Student: What surface does this antibody Fv cover on its target, a bacterial MbtH-like domain-containing protein?

The target sequence is MNNPFERDDIHYYALVNGEGQYSMWPTTIEVPEGWSVAHGPSDRQSCVEFIEHTWTDMRPKSLIDAMEGTTSSPPE

The starting design is VH: EVQLVESGGGLVQPGGSLRLSCAASGFTFSDYYMNWVRQAPGKGLEWVSWIKEDGSETYYADSVKGRFTISRDNAKNSLSLQMNSLRDEDTAVYYCARSIGLSGDYGLAVWGQGTTVTVSS VL: DIQMTQSPSSVSASVGDRVTITCRASQGILGFLAWYQQKPGKAPKFLIYAAFALASGVPSRFSGSGSGTDFTLTISSLQPEDFATYYCLQDFDSPTTFGGGTKVEIK

In silico complex, binder last:
């Protein structure tokens, strides 16, 4: 049964973009262009904990580079 | 066509009661969380309550907790809001709304046109 | 409860202008953010969900961006039908909360 959103057992991705920013995403919708799966599929709590542990500076990568006087090749 | 149609609005005195209904069609009603959202004249949107697809869990905004009761009848594709101890600040257009998906996450995709409740002496 | 702060509260703009509306959450909401358009006397219209996914039928001049606590709705080239009030909504945590709204008016 293809259920796009399951109740308490909905599975999520933690997505990351080219700016090192993260977002939650339900696994039932196609991952948008410019984003990659960094964690999951997993439950909501697991993905939230992954993001909170991994993403400690919420500024986009390009802003961090500009503020710290360094411009380098962005990660891919 | 997915449709939500609210009814039951009207004029009521402070301290009174009113029951709103929302008739759903064009989708499997029993698969979705349902919501009430209200808007006071000239004001912004205020979420009121949600109810889980099987009715087993509910949640209320603090402004209505203890006075309003959300319920659903999945056999009749009907959502209800029982409003007791009504106050002037409950005057609003009340919207019935369905989430985008089955979880209740990611916003309210389908809305009715609303029903007006006026609480005035 | 998560507070949603929209800015500006209103903006005056001309057809063709780029309009940017900001929504800030009092804590991280991890992209559980939606945007709505509302015209007087009408129900809100669903524009964007998951911070940046366009709802069905929404013109490509609308875009969403942001993550964490800071989110933006952009209208790249304002059209006559876009004069309306815009709301953000978070549903990361209950209670679900809306921003206070941003009215986009004719200059």

Tutor: It covers a largely hydrophobic patch formed by strand residues Tyr12 and Ser23 to Pro26, nearby loops, and helical Arg44 and Val48. All structures and binding effects here are predicted, not measured. Numbering is sequential along each chain. Binder residues are labelled heavy or light, and the rest are the target's.

Student: How does round one, light Gly31Val in CDR-L1, fare?

Tutor: It comes out behind the start in the prediction and is dropped. Glycine only grazes Ser23, and the valine variant cannot be placed reliably, so contacts offer no explanation.

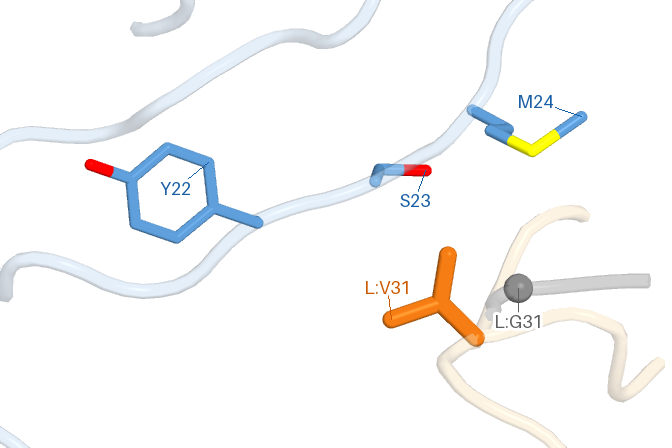
Light Gly31Val is shown near Tyr22, Ser23 and Met24, with the old residue gray, the new one orange and the target's residues blue. Only one of the repeated predictions is pictured each time, with dashes for its possible hydrogen bonds; the text counts only contacts that most of the models share.

Student: What about light Phe92Leu in CDR-L3?

Tutor: Predicted affinity is about the same, so the starting design stays. Both residues hydrogen bond to Arg44 through their backbone, which needs no aromatic ring.

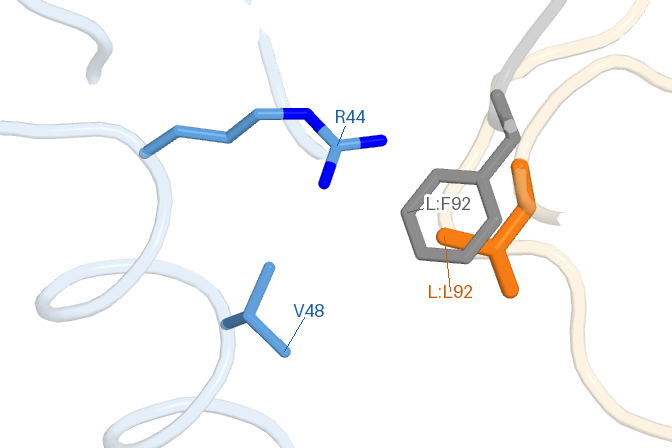
Light Phe92Leu appears with target Arg44 and Val48.

Student: And heavy Tyr106Phe in CDR-H3?

Tutor: That is expected to enhance affinity and is carried forward. Tyrosine rests against Tyr12 and Pro26 and hydrogen bonds to the Met24 backbone. Phenylalanine gives up that bond but adds packing against Met24 and Trp25, suggesting this spot prefers a fully nonpolar ring. Elsewhere, heavy Trp50 gains contact with Phe5.

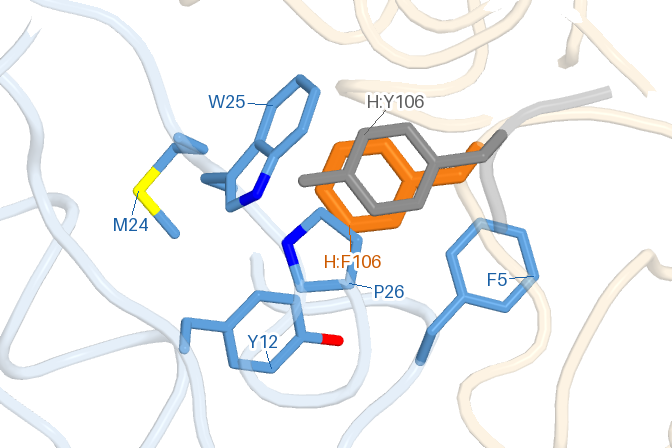
Heavy Tyr106Phe is drawn among target Tyr12, Met24, Trp25 and Pro26.

Student: Round four pairs heavy Ile100Leu in CDR-H3 with light Thr96Phe in CDR-L3. What happens?

Tutor: The pair is computed to be favorable, and both join the best design so far. Neither position touches the target consistently, before or after. Heavy Asp31 trades a backbone hydrogen bond to Arg7 for a salt bridge, while some packing on Pro4 and Phe5 disappears. The cause is unclear, and neither mutation can be credited alone.

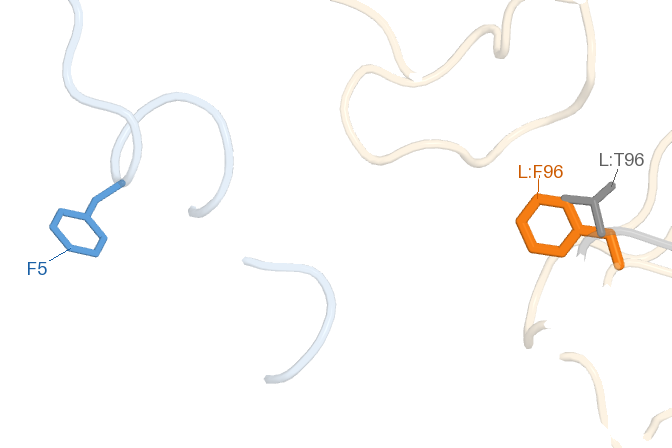
Light Thr96Phe is shown with target Phe5.

Student: What does heavy Glu53Asp do in CDR-H2?

Tutor: It is expected to reduce affinity, so glutamate stays. Although glutamate pairs with Arg7 in the starting design, neither acid holds a lasting contact at this stage, leaving the loss unexplained.

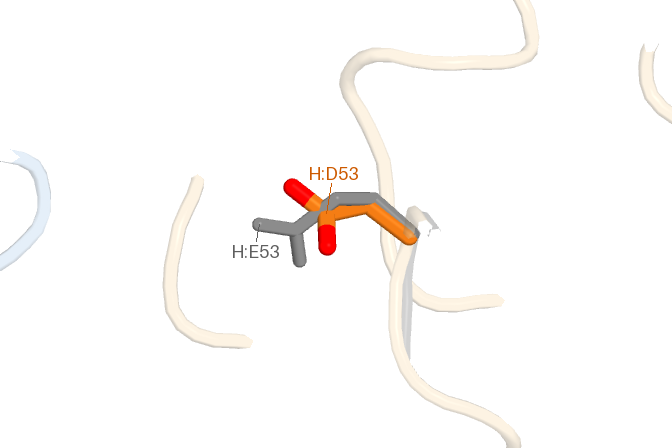
Heavy Glu53Asp is shown with the old binder laid onto the new pose and no target residue close enough to draw.

Student: How about heavy Phe106Met?

Tutor: This variant is expected to be a weaker binder and is set aside. Methionine keeps Pro26 and reaches Ile10 but loses Tyr12 and Trp25. A flat ring probably fits those aromatic neighbors better than a flexible chain does.

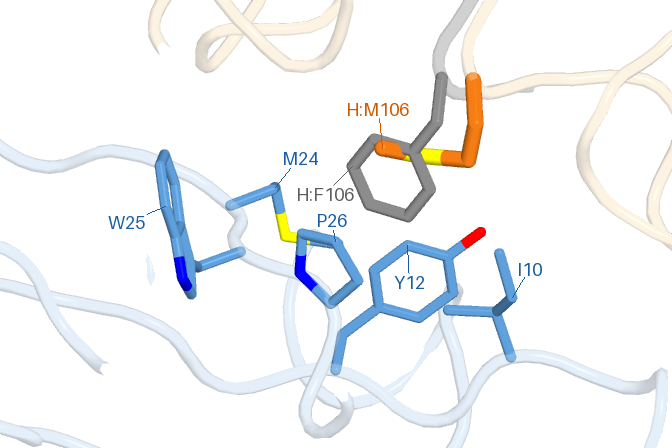
Heavy Phe106Met appears with target Ile10, Tyr12, Trp25 and Pro26.

Student: And heavy Asp31Tyr in CDR-H1 together with light Ala53Val in CDR-L2?

Tutor: They come out far behind in the prediction, and neither is kept. Tyrosine replaces the Arg7 salt bridge with glancing contacts to Asn2 and Pro4. Valine touches Trp25 as alanine does, but heavy Phe106 loses Trp25 and light Tyr49 loses Ile29. The missing charge, crowding near Trp25, or both could be responsible.

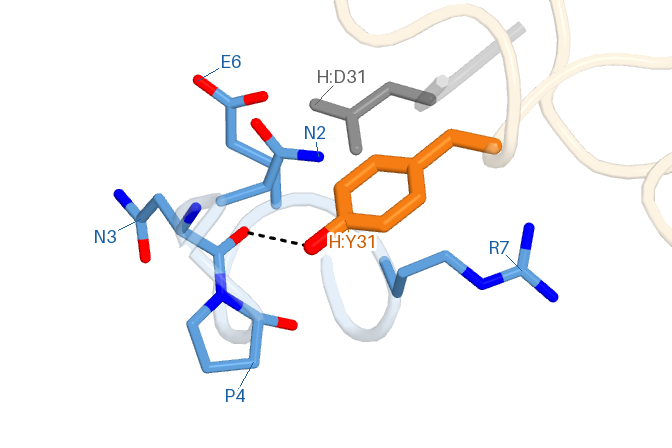
Heavy Asp31Tyr is drawn near target Asn2, Pro4 and Arg7.

Student: Round eight is light Phe32Tyr in CDR-L1. What does the hydroxyl do?

Tutor: It is predicted to destabilize the complex greatly, so phenylalanine remains. That ring lies against Tyr12, Met24 and Arg44, whereas tyrosine retains only Met24. The binder shifts, and the salt bridges from heavy Asp105 to Arg44 and heavy Asp31 to Arg7 break. The site seems to have little room for an added polar group.

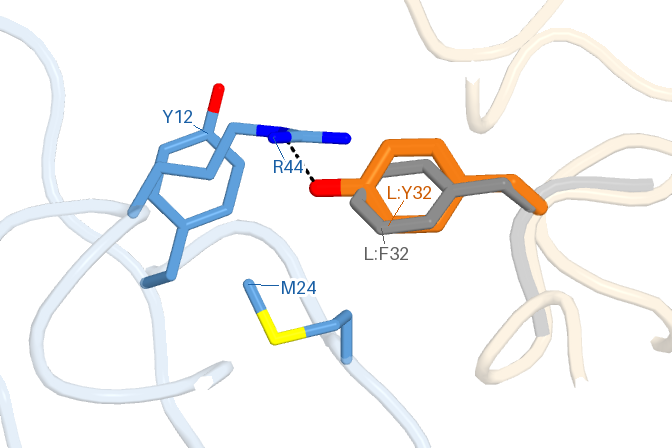
Light Phe32Tyr is shown with target Tyr12, Met24 and Arg44.

Student: What about light Gly31Asn?

Tutor: It comes out ahead in the prediction and enters the best design so far. Where glycine merely brushes Ser23, asparagine packs against Ser23 and Met24 and hydrogen bonds to the Met24 backbone. The pose moves, giving CDR-H3 new contacts with His11, Tyr12 and Ile29, though light Leu30's backbone bond to Met24 and heavy Asp31's salt bridge are lost. An amide can pair with a strand's exposed backbone, which may be why it suits a position where branched, nonpolar valine does not.

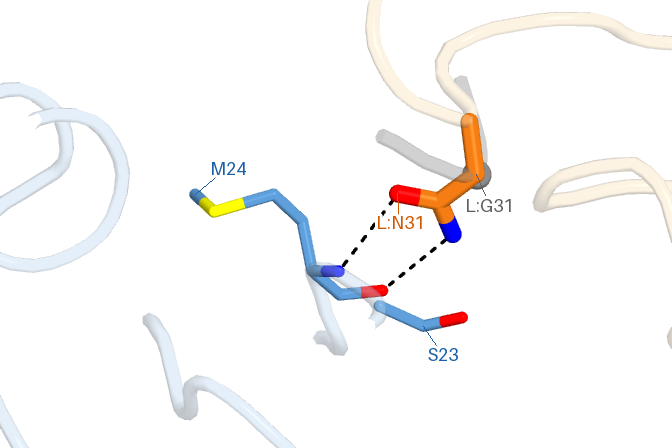
Light Gly31Asn appears beside target Ser23 and Met24.

Student: How does light Phe52Tyr in CDR-L2 compare?

Tutor: It is computed to be neutral and is not adopted. In a shifted pose, tyrosine keeps Trp25 and Trp35, loses Pro32, and gains packing and a hydrogen bond with Ser23. The exchange appears to balance out.

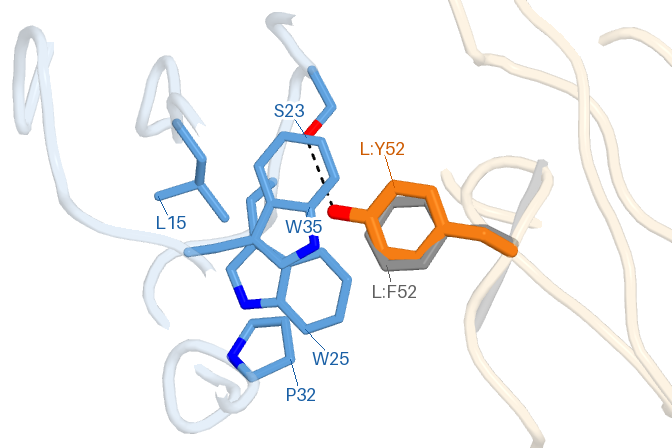
Light Phe52Tyr is drawn with target Ser23, Trp25, Pro32 and Trp35.

Student: And heavy Asp105Asn in CDR-H3?

Tutor: That is expected to reduce affinity sharply, so aspartate stays. Asparagine preserves the packing and hydrogen bond with Tyr12 but cannot form the Arg44 salt bridge, and light Asp91's backbone bond to Arg44 also goes. Since the two side chains are so similar in shape, charge is probably what matters.

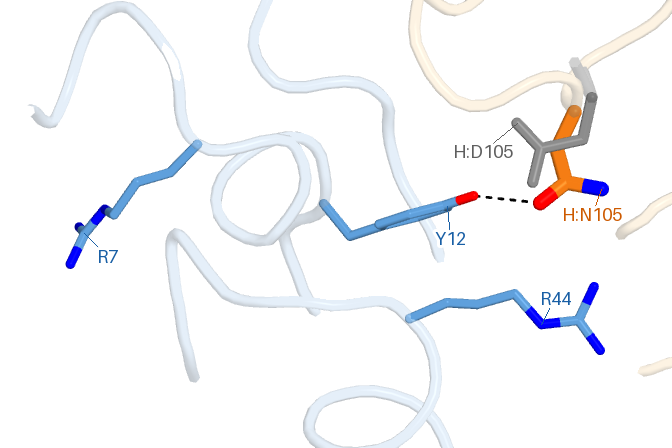
Heavy Asp105Asn is shown with target Arg7, Tyr12 and Arg44.

Student: What happens in round twelve, with light Leu30Pro in CDR-L1?

Tutor: It comes out level in the prediction, and leucine is retained. Leucine sits against Met24 and Val48, which proline only skims. The binder repositions and light Phe92 gains packing on Arg44, perhaps compensating.

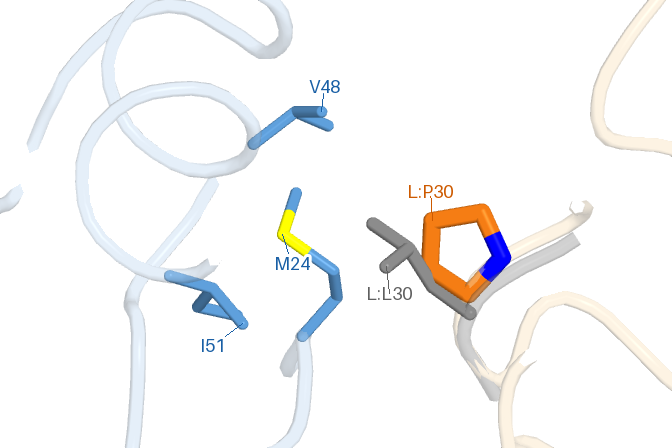
Light Leu30Pro appears near target Met24, Val48 and Ile51.

Student: What about light Phe92Trp?

Tutor: Expected affinity hardly changes, so it is not kept. Tryptophan preserves the backbone bond to Arg44 and adds packing on Arg44 and Val48. However, heavy Asp105 loses its salt bridge, light Phe32 loses Arg44 and light Leu30 loses Met24. The larger ring seems to gain at its neighbors' expense.

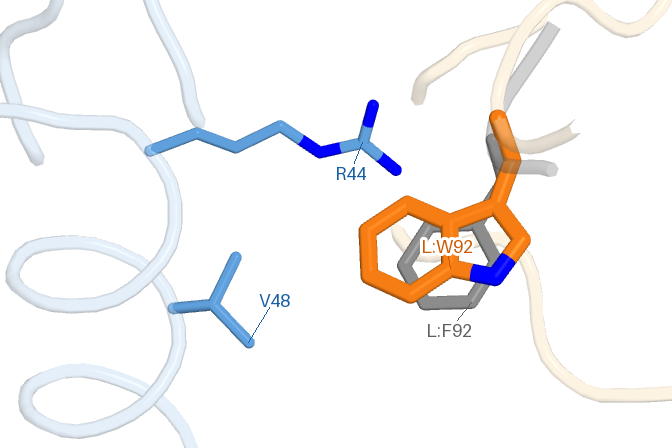
Light Phe92Trp is drawn with target Arg44 and Val48.

Student: And light Asp93Ser with light Ser94Ala, both in CDR-L3?

Tutor: The pair is computed to be neutral and is left out. That fits two positions with no persistent target contact in either version.

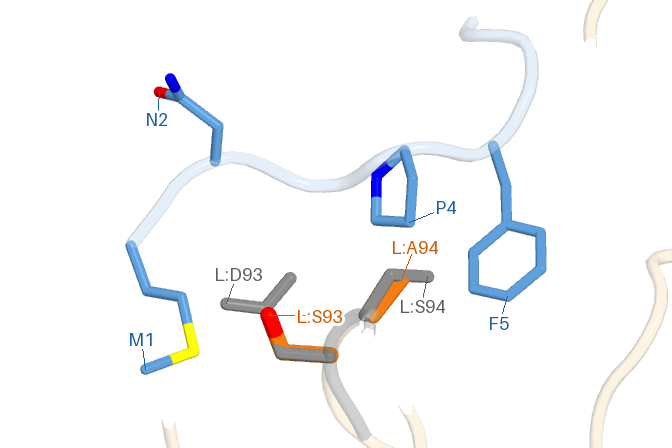
Light Asp93Ser and light Ser94Ala are shown with target Met1, Asn2, Pro4 and Phe5.

Student: How does heavy Ser103Tyr in CDR-H3 fare with light Ser94Arg?

Tutor: The combination is computed to be unfavorable, and both serines stay. Heavy Ser103 leans on Tyr12, while tyrosine meets His11 instead. Light position 94 has no stable contact either way. Losing Tyr12 may matter, but the two mutations cannot be separated.

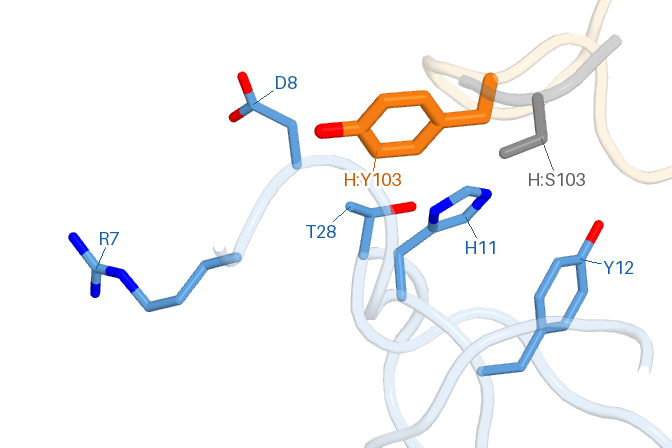
Heavy Ser103Tyr appears near target His11, Tyr12 and Thr28.

Student: What does light Phe96Met do?

Tutor: It leaves predicted stability about the same and is not carried forward. Neither side chain engages the target steadily, and a new hydrogen bond from heavy Ser103 to His11 brings no evident benefit.

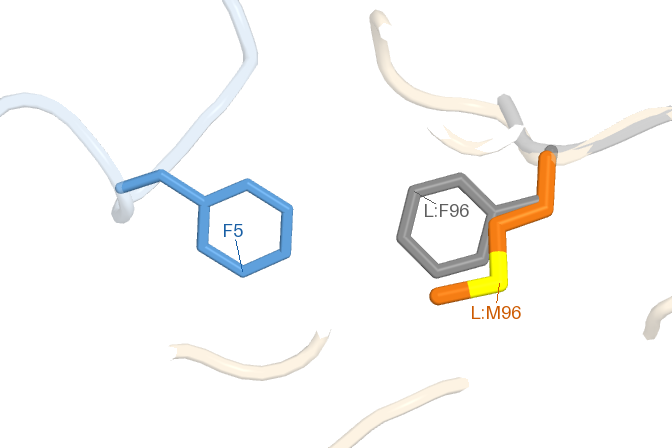
Light Phe96Met is drawn with target Phe5.

Student: And heavy Leu100Phe with light Phe32Ile?

Tutor: This design is expected to be a much weaker binder and is discarded. Either residue at heavy position 100 contacts Ile29, but isoleucine at light position 32 loses Tyr12 and Arg44, keeping only Met24. The pose changes and heavy Asp105 lets go of Tyr12. The resemblance to light Phe32Tyr suggests the light mutation, although the heavy one may contribute.

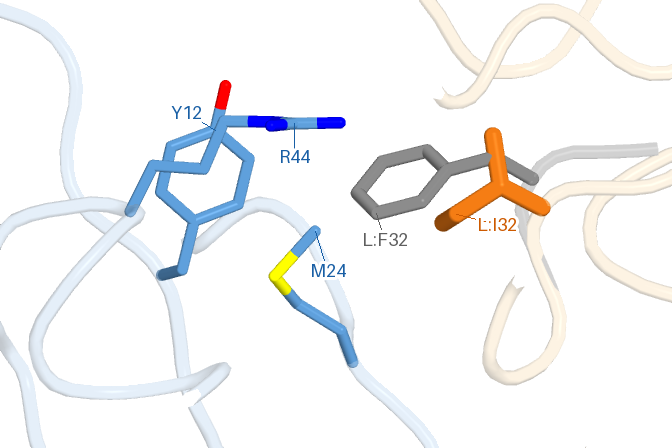
Light Phe32Ile is shown among target Tyr12, Met24 and Arg44.

Student: What about light Ser94Ala with light Phe96Val?

Tutor: They roughly tie with the best design so far in the prediction and are not adopted. Alanine meets Pro4 and valine meets Phe5, where the old residues have no regular partner, yet this packing seems to add little.

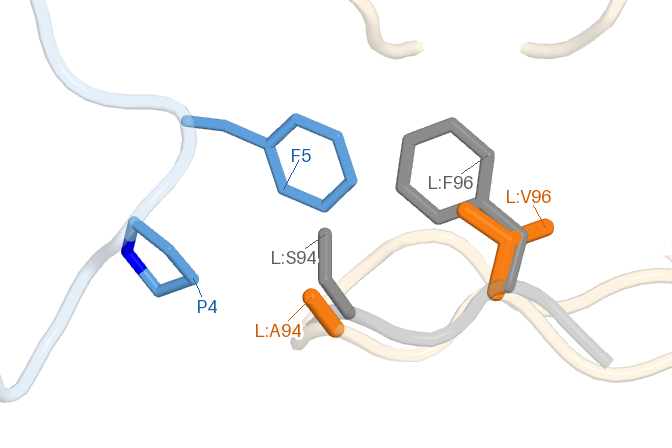
Light Ser94Ala and light Phe96Val appear with target Pro4 and Phe5.

Student: Which design ranks best overall?

Tutor: The one from round nine, carrying heavy Ile100Leu, heavy Tyr106Phe, light Gly31Asn and light Thr96Phe. It is expected to be a far stronger binder than the start, and its interface is modelled with confidence.

Its sequence is VH: EVQLVESGGGLVQPGGSLRLSCAASGFTFSDYYMNWVRQAPGKGLEWVSWIKEDGSETYYADSVKGRFTISRDNAKNSLSLQMNSLRDEDTAVYYCARSLGLSGDFGLAVWGQGTTVTVSS VL: DIQMTQSPSSVSASVGDRVTITCRASQGILNFLAWYQQKPGKAPKFLIYAAFALASGVPSRFSGSGSGTDFTLTISSLQPEDFATYYCLQDFDSPFTFGGGTKVEIK

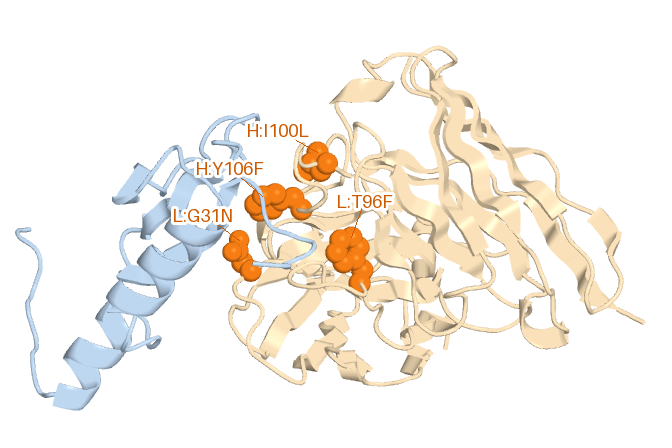
The whole final complex is shown with the target pale blue, the binder pale orange and side chains that differ from the start as orange spheres.

Student: So what does this target want from a binder?

Tutor: The predictions favor phenylalanine at heavy 106, against Tyr12 and Met24 to Pro26, and at light 32, against Tyr12, Met24 and Arg44. Beside those rings, they favor a negative charge at heavy 105 for Arg44 and an asparagine at light 31 for the Met24 backbone. Either phenylalanine or tyrosine at light 52 covers Trp25 and Trp35, while light 30, 92 and 96 tolerate some variation.

They argue against adding a hydroxyl to either central ring, swapping those rings for nonaromatic chains, neutralizing heavy Asp105, shortening heavy Glu53 or placing valine at light 31. New contacts are best weighed against what they displace, especially around Tyr12 and Arg44.